# Interface mutations in a nanobody designed against hemerythrin

The starting design was a 117-residue nanobody (VHH) modelled against hemerythrin from Betaproteobacteria. All structures were predicted, and effects on binding were computed from them rather than measured. Residues are numbered sequentially along each chain, not by an antibody scheme.

Target: MDISSRGLLPELLVLDIPEVDAQHEAIFYRIENLKFHCIEQNDLPEAVVGDLLDYLSEHFATEERIAAARQLDFTDHARMHRETLTTLRGWVRVVLSGQRDVFSFLRYLEIWFERHIREEDQPFAAELHAREARTGAMS

Starting design: EVQLVESGGGLVQPGGSLRLSCAASGGSSSLSDAGWFRQAPGKEREFVAAIIQSRGLTAYADSVKGRFTISADNSKNTAYLQMNSLKPEDTAVYYCAKLDDYRPIDWGQGTLVTVSS

This is the structural model for those sequences.
């Protein structure tokens, strides 16, 4: 599947944390790729969605590593990461069993990810940048 | 409910070109998001191309990338599939579909494309 789009990360969701922004864009790309695979198969391709969730898990680990390196209290955010993965795997199971429409799931997945960035990652980025500004001012 | 009519199919030599059209009528909205699919005899229907105008996206099956181009003309409520460098493997009945949030919701009757010497 070849998608002819670039810049899938909305400008309003850019955090100015290059590693995280790149991963967010890759996740949006993977979501679009999954959508087109669902058109192709008229079903949820288990391997493709599994790869997306694995990538999301690695992305969460990246955010947690960055927070730990800056000594940020990430306890609630990290708990939300674990709860999110559990929830998403449950949604996938429900869709695979035929209990939920695959295209409705895809819409919610993208909306959920945008909301996650806005509501959880933006405050994290703001605190990270504020600490970096204070540290730079002291040096 | 939208009615979709494909046209433009026919017999063409390998290496030739055809342009398929999918005209939409009825229904409340323009044909902004559309997909092209094809089915060869004895095979399952396969995805060919899609255009998602609301997001500025196009997508192509690997087998047609670089040879086929999907487009739409909203003033004519029509989607197009430009097929260049046609191969015998492209022989199939081509179907268009209206997409609603990526879901195919309405299908055309199909137009036959035969690529043969």
């Amino acid at each position: 599947m070849d998608i002819s789009s670039r810049g899938l990360l909305p400008e309003l969701l850019v955090l100015d944390i290059p590693e995280v922004d790149a991963q967010h864009e890759a996740i949006f790309y993977r979501i679009e790729n999954l959508k087109f695979h669902c058109i192709e198969q008229n079903d949820l391709p288990e391997a493709v969605v599994g790869d997306l969730l694995d990538y999301l898990s690695e992305h969460f680990a990246t955010e947690e590593r960055i927070a730990a390196a800056r000594q940020l209290d990430f306890t609630d955010h990290a708990r939300m990461h674990r709860e999110t993965l559990t929830t998403l795997r449950g949604w996938v199971r429900v869709v695979l069993s035929g209990q939920r429409d695959v295209f409705s799931f895809l819409r919610y997945l993208e909306i959920w990810f945008e909301r996650h960035i806005r509501e959880e990652d933006q405050p994290f980025a703001a605190e990270l940048h504020a600490r970096e500004a204070r540290t730079g001012a002291m040096s | 409910e939208v009615q979709l009519v494909e046209s433009g199919g026919g017999l063409v030599q390998p290496g030739g070109s055809l342009r398929l059209s999918c005209a939409a009528s009825g229904g409340s909205s323009s044909l902004s998001d559309a997909g092209w699919f094809r089915q060869a005899p004895g095979k399952e229907r396969e995805f060919v191309a899609a255009i998602i105008q609301s997001r500025g996206l196009t997508a192509y099956a690997d087998s047609v990338k670089g040879r086929f181009t999907i487009s739409a003309d909203n003033s004519k409520n029509t989607a197009y599939l430009q097929m260049n460098s046609l191969k015998p493997e492209d022989t199939a009945v081509y179907y268009c579909a209206k997409l609603d949030d990526y879901r195919p919701i309405d299908w055309g009757q199909g137009t036959l494309v035969t690529v043969s010497s």

The nanobody covered a hydrophobic helical patch formed by the target's Phe36, Ile39 and Phe103. Its CDR2 lay against Phe36, its framework against Ile39, and its CDR3 reached all three. Binder Thr58 and Tyr60 formed backbone hydrogen bonds with the target's N-terminal strand, and several salt bridges completed the interface. Each design was made from, and compared with, the best so far, termed the incumbent.

## R55T+R103N

R55T+R103N scored far below the starting design. Binder Arg55, in CDR2, had formed salt bridges with target Glu32 and Glu110, while binder Arg103, in CDR3, had paired with target Asp101 and rested on Phe103. No reliable binding mode was predicted with the short, neutral replacements, plausibly because neither could supply those ion pairs.

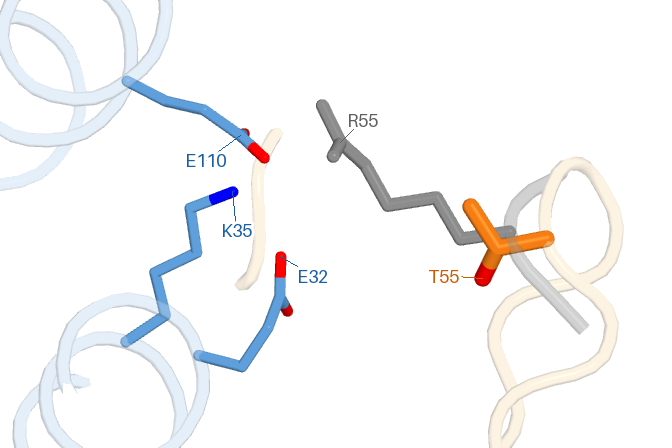
R55T overlaid on the earlier pose, with the old side chain gray, the new one orange, and target Glu32, Lys35 and Glu110 blue. Here and below, any dashes link polar atoms that lie close in one sampled model; the text goes by what most predictions agree on, which may be fewer bonds.

## R55G+Y102S

The design carrying R55G+Y102S also fell far below the incumbent. In CDR3, Tyr102 had hydrogen-bonded to target Glu32 and contacted Lys35, Phe36, Ile39 and Phe103. Serine is too small to cover that surface, and glycine removed the charge at binder position 55. Either loss could explain why the nanobody was no longer placed with confidence.

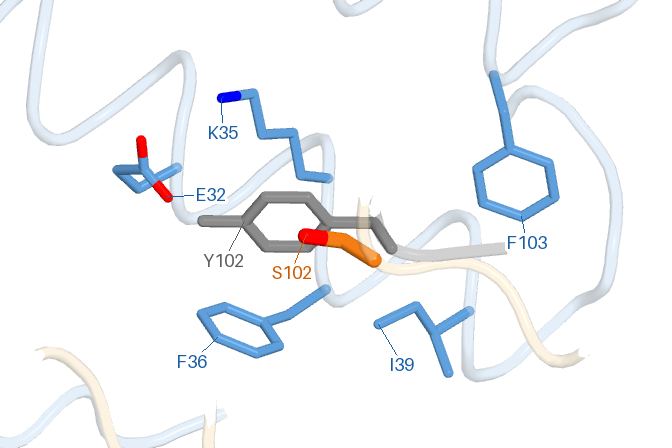
Y102S superimposed on the earlier pose, with target Glu32, Lys35, Phe36, Ile39 and Phe103.

## Y102F+R103E

With Y102F+R103E, the design scored below the incumbent. Phenylalanine kept the ring but lacked the hydroxyl for bonding to target Glu32, and glutamate put a negative charge where arginine had paired with target Asp101. Repulsion may have contributed, although the predicted complex was too uncertain to show it.

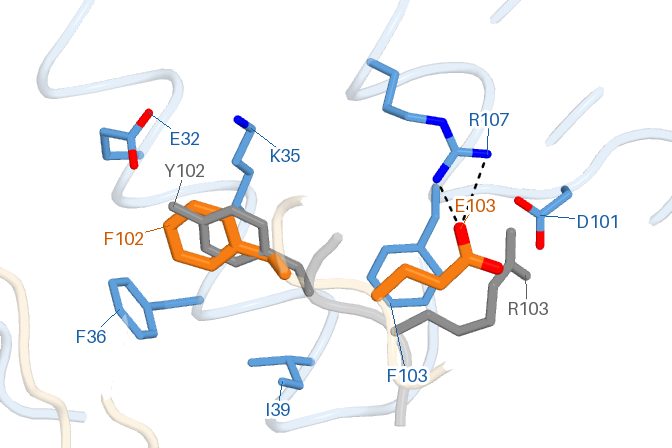
Y102F+R103E with target Glu32, Lys35, Phe36, Ile39, Asp101, Phe103 and Arg107.

## D101E+P104S

The CDR3 pair D101E+P104S scored far below the incumbent. Binder Asp101 had formed a salt bridge with target Arg107, and binder Pro104 had lain against target Phe103. The variant had no dependable pose. Because glutamate preserved the charge, losing proline's rigid, nonpolar ring seemed the likelier cause, but the mutations were not separated.

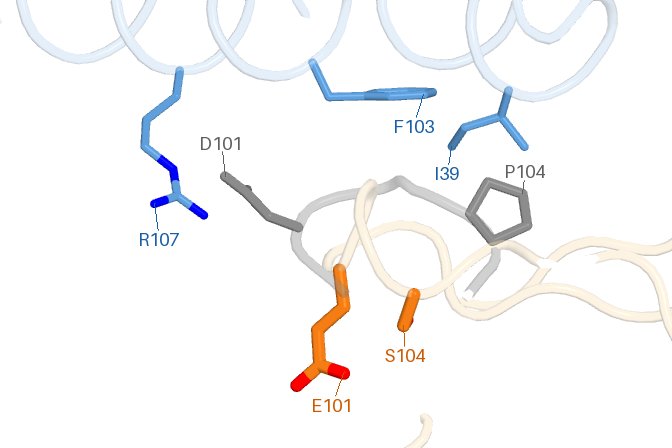
D101E+P104S beside target Ile39, Phe103 and Arg107.

## G56Y+L57I

G56Y+L57I scored above the starting design and became the incumbent. In CDR2, Gly56 had made no persistent contact, whereas tyrosine lay against target Arg6, a side chain that aromatic rings often pair with. Binder Ile57 kept leucine's contacts with target Glu32 and Phe36 and exchanged Ser5 for the nonpolar Leu8. Either change could have improved the packing.

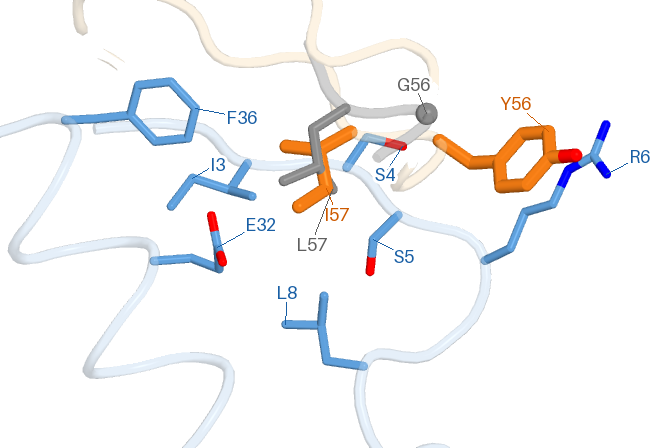
G56Y+L57I with target Ile3, Ser4, Ser5, Arg6, Leu8, Glu32 and Phe36.

## Y56R+Y102D

Introducing Y56R+Y102D put the design far below the new incumbent. Arginine replaced the ring beside target Arg6 with a like charge, while aspartate replaced the ring covering the hydrophobic patch with a small acid near target Glu32. Both were plausibly unfavorable, and no convincing complex emerged.

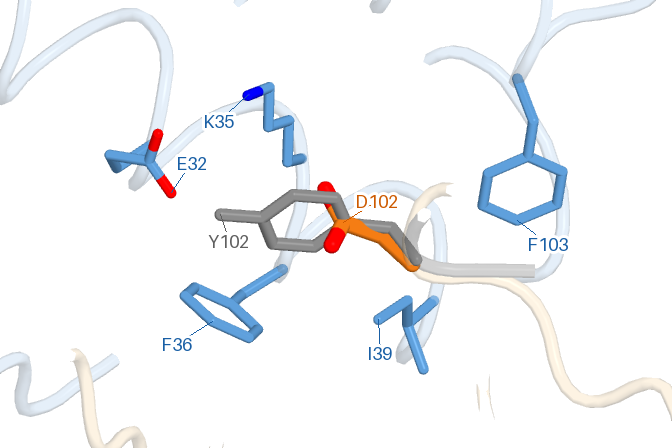
Y102D laid onto the earlier pose, with target Glu32, Lys35, Phe36, Ile39 and Phe103.

## R55N+R103Y

R55N+R103Y scored far below the incumbent. Tyrosine could in principle have preserved contact with target Phe103, but neither new residue could replace the salt bridges to target Glu32, Glu110 and Asp101. As with R55T+R103N, the pose became uncertain, suggesting that at least one of the two positive charges mattered.

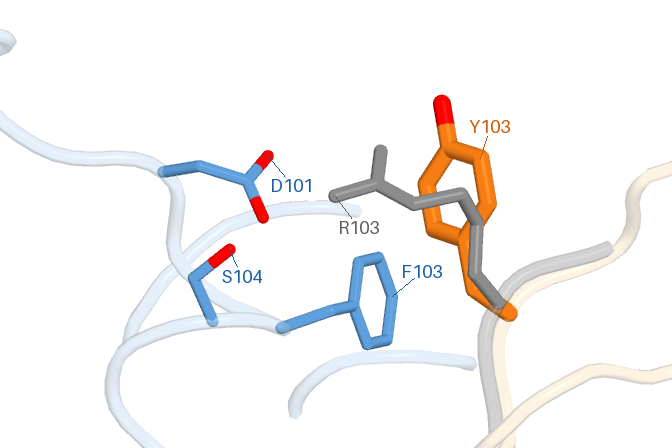
R103Y overlaid on the earlier pose, near target Asp101, Phe103 and Ser104.

## D33Q+R55K

The design with D33Q+R55K scored above the incumbent and replaced it. Position 33, in CDR1, had no stable target contact before or after. Binder Lys55, like arginine, bridged target Glu32 and Glu110 while lying close to the positively charged Lys35. These unchanged contacts did not explain the gain.

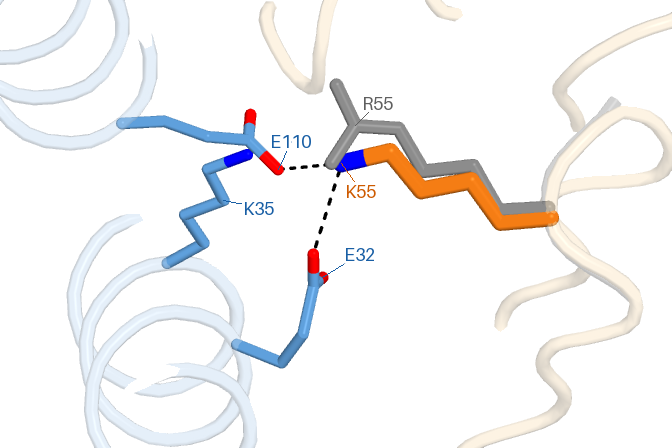
R55K among target Glu32, Lys35 and Glu110.

## K55R+T58S

K55R+T58S scored below the incumbent. The restored arginine made the same salt bridges as lysine, and binder Ser58 kept the backbone hydrogen bond with target Ser4. Lysine may have fitted better, or threonine's branched side chain may have steadied the strand, but the contacts showed neither.

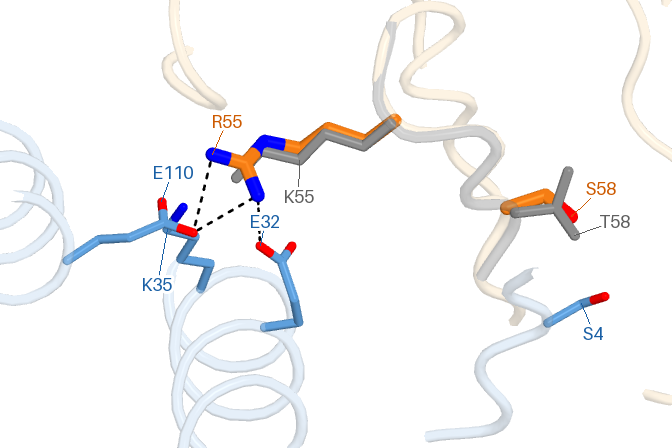
K55R+T58S with target Ser4, Glu32, Lys35 and Glu110.

## K55R+Y56G

The double reversion K55R+Y56G also came in below the incumbent. The salt bridges at binder position 55 persisted, but glycine only grazed target Ser4, Ser5 and Arg6, where tyrosine had rested against Arg6. This was consistent with a useful role for the ring, without isolating it.

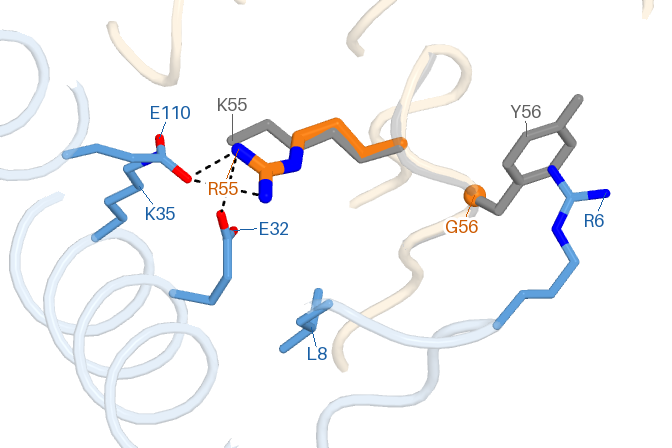
K55R+Y56G beside target Arg6, Leu8, Glu32, Lys35 and Glu110.

## Q33E+K55R

With Q33E+K55R, the design scored below the incumbent. Binder position 33 still made no lasting contact, and arginine retained lysine's partners. All three designs restoring Arg55 had thus lost ground, which hinted at a preference for lysine, although each carried a second mutation.

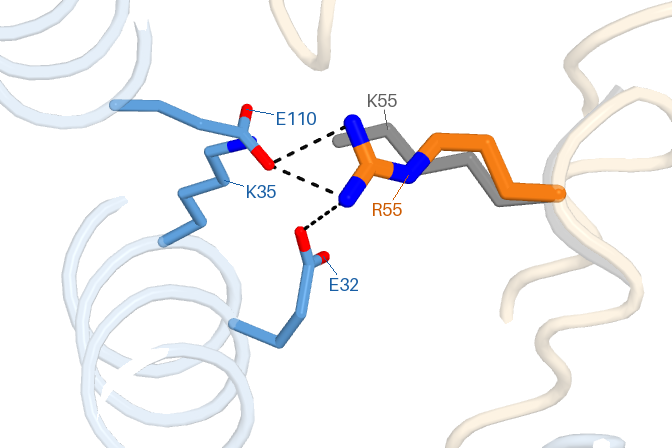
K55R with target Glu32, Lys35 and Glu110.

## S54T+T58M

S54T+T58M scored about level with the incumbent and was not carried forward. Neither residue at CDR2 position 54 steadily engaged the target. Binder Met58 kept the hydrogen bond to target Ser4, presumably because that bond used only backbone atoms. Elsewhere, binder Asp101 gained a packing contact with target Arg107, without evident net benefit.

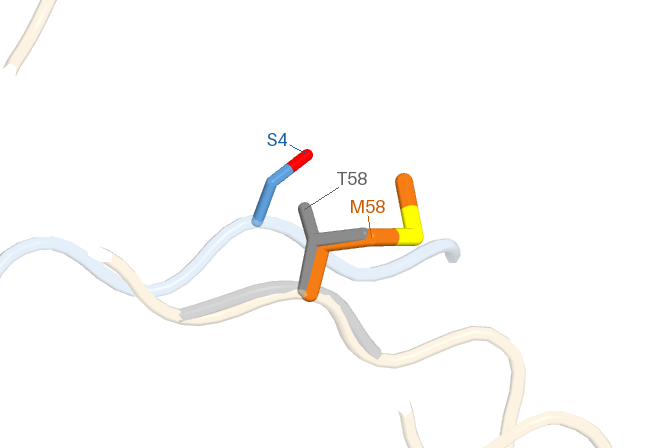
T58M next to target Ser4.

## L99I+P104G

The combination L99I+P104G scored far below the incumbent. In CDR3, Leu99 had only brushed target Ile39, whereas Pro104 had sat against target Phe103. This second replacement of the proline again left no reliable pose. Glycine may have loosened the loop, though an effect of isoleucine could not be excluded.

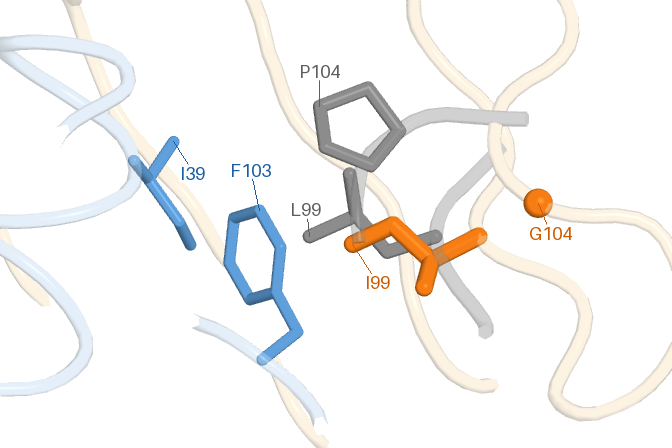
L99I+P104G superimposed on the earlier pose, with target Ile39 and Phe103.

## K55N+Y56T

K55N+Y56T fell far below the incumbent. Asparagine lacked the charge that had linked target Glu32 and Glu110, and threonine offered target Arg6 much less surface than tyrosine had. Like every other design with a neutral residue at position 55, this one could not be placed confidently.

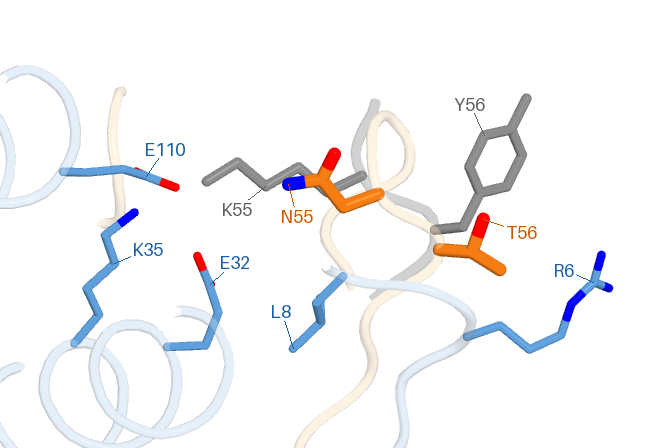
K55N+Y56T with target Arg6, Leu8, Glu32, Lys35 and Glu110.

## Y56N+P104N

The design carrying Y56N+P104N scored far below the incumbent. Small polar amides replaced the tyrosine against target Arg6 and the proline against target Phe103. The predicted arrangement was unreliable, perhaps because CDR2 and CDR3 had lost packing together.

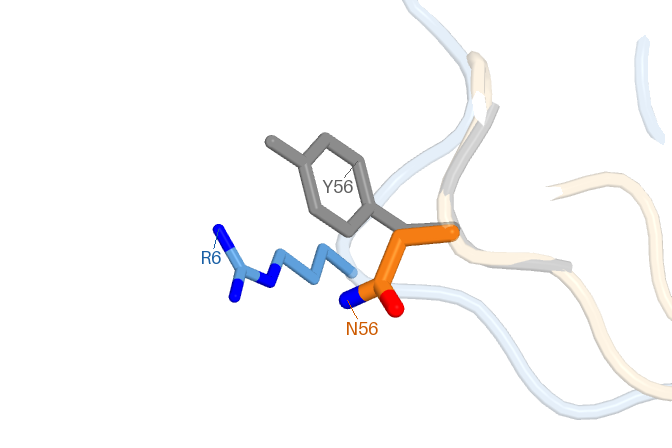
Y56N laid onto the earlier pose, beside target Arg6.

## Y56K+I57F

Y56K+I57F scored far below the incumbent. Lysine may have been repelled by target Arg6, and phenylalanine may have crowded the space that isoleucine had occupied among target Leu8, Glu32 and Phe36. Without a trustworthy pose, neither explanation could be checked.

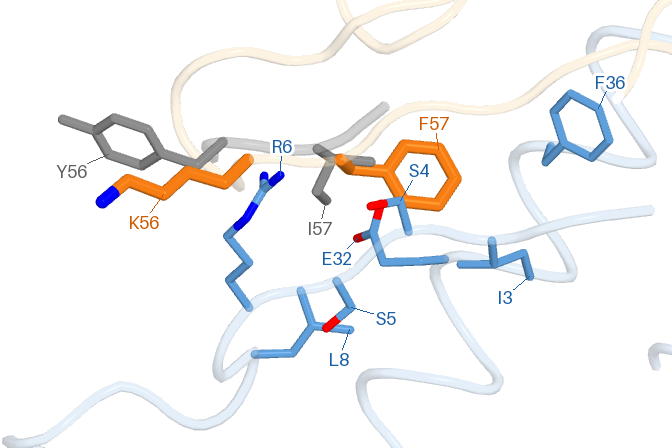
Y56K+I57F with target Ile3, Ser4, Ser5, Arg6, Leu8, Glu32 and Phe36.

## The resulting design

The best design overall carried D33Q+R55K+G56Y+L57I and scored far above the start. Its interface was predicted with moderate confidence.

Final design: EVQLVESGGGLVQPGGSLRLSCAASGGSSSLSQAGWFRQAPGKEREFVAAIIQSKYITAYADSVKGRFTISADNSKNTAYLQMNSLKPEDTAVYYCAKLDDYRPIDWGQGTLVTVSS

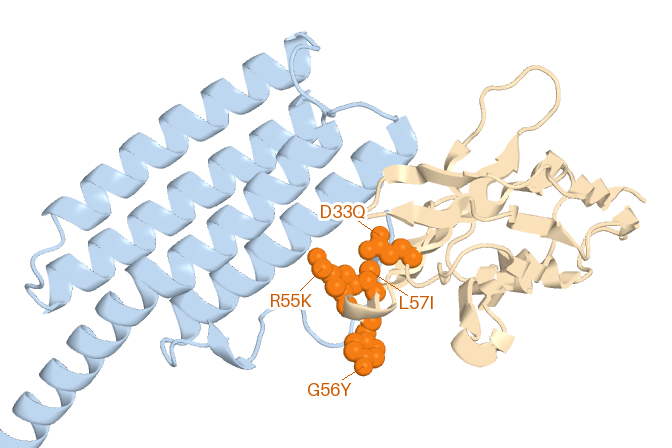
The final complex, with the target pale blue, the binder pale orange, and side chains that differ from the start as orange spheres.

## What the predictions favored

The predictions favored nonpolar cover for the target's Phe36, Ile39 and Phe103. Binder Tyr102 spanned all three, while Ala50, Ile52, Ile57 and Ala59 met the first, Phe37 and Phe47 the second, and Arg103 and Pro104 the third. Binder positions 58 and 60 paired with the target's N-terminal strand through their backbones, and position 58 appeared to accept methionine as well as threonine.

Around this core, the preferred binder had a positive residue at 55, possibly best as lysine, for target Glu32 and Glu110, and arginine at 103 for target Asp101. It combined tyrosine at 56, against target Arg6, with isoleucine at 57, reaching target Leu8. The starting salt bridges from binder Asp101 to target Arg107 and from binder Lys65 to target Asp2 were absent from the final model and seemed less important.

The predictions disfavored designs that neutralized binder position 55, removed the positive charge at 103, replaced Tyr102 or Pro104, put small or positive residues at 56, or placed phenylalanine at 57. Because mutations were always made in pairs, these preferences for individual positions remained inferences.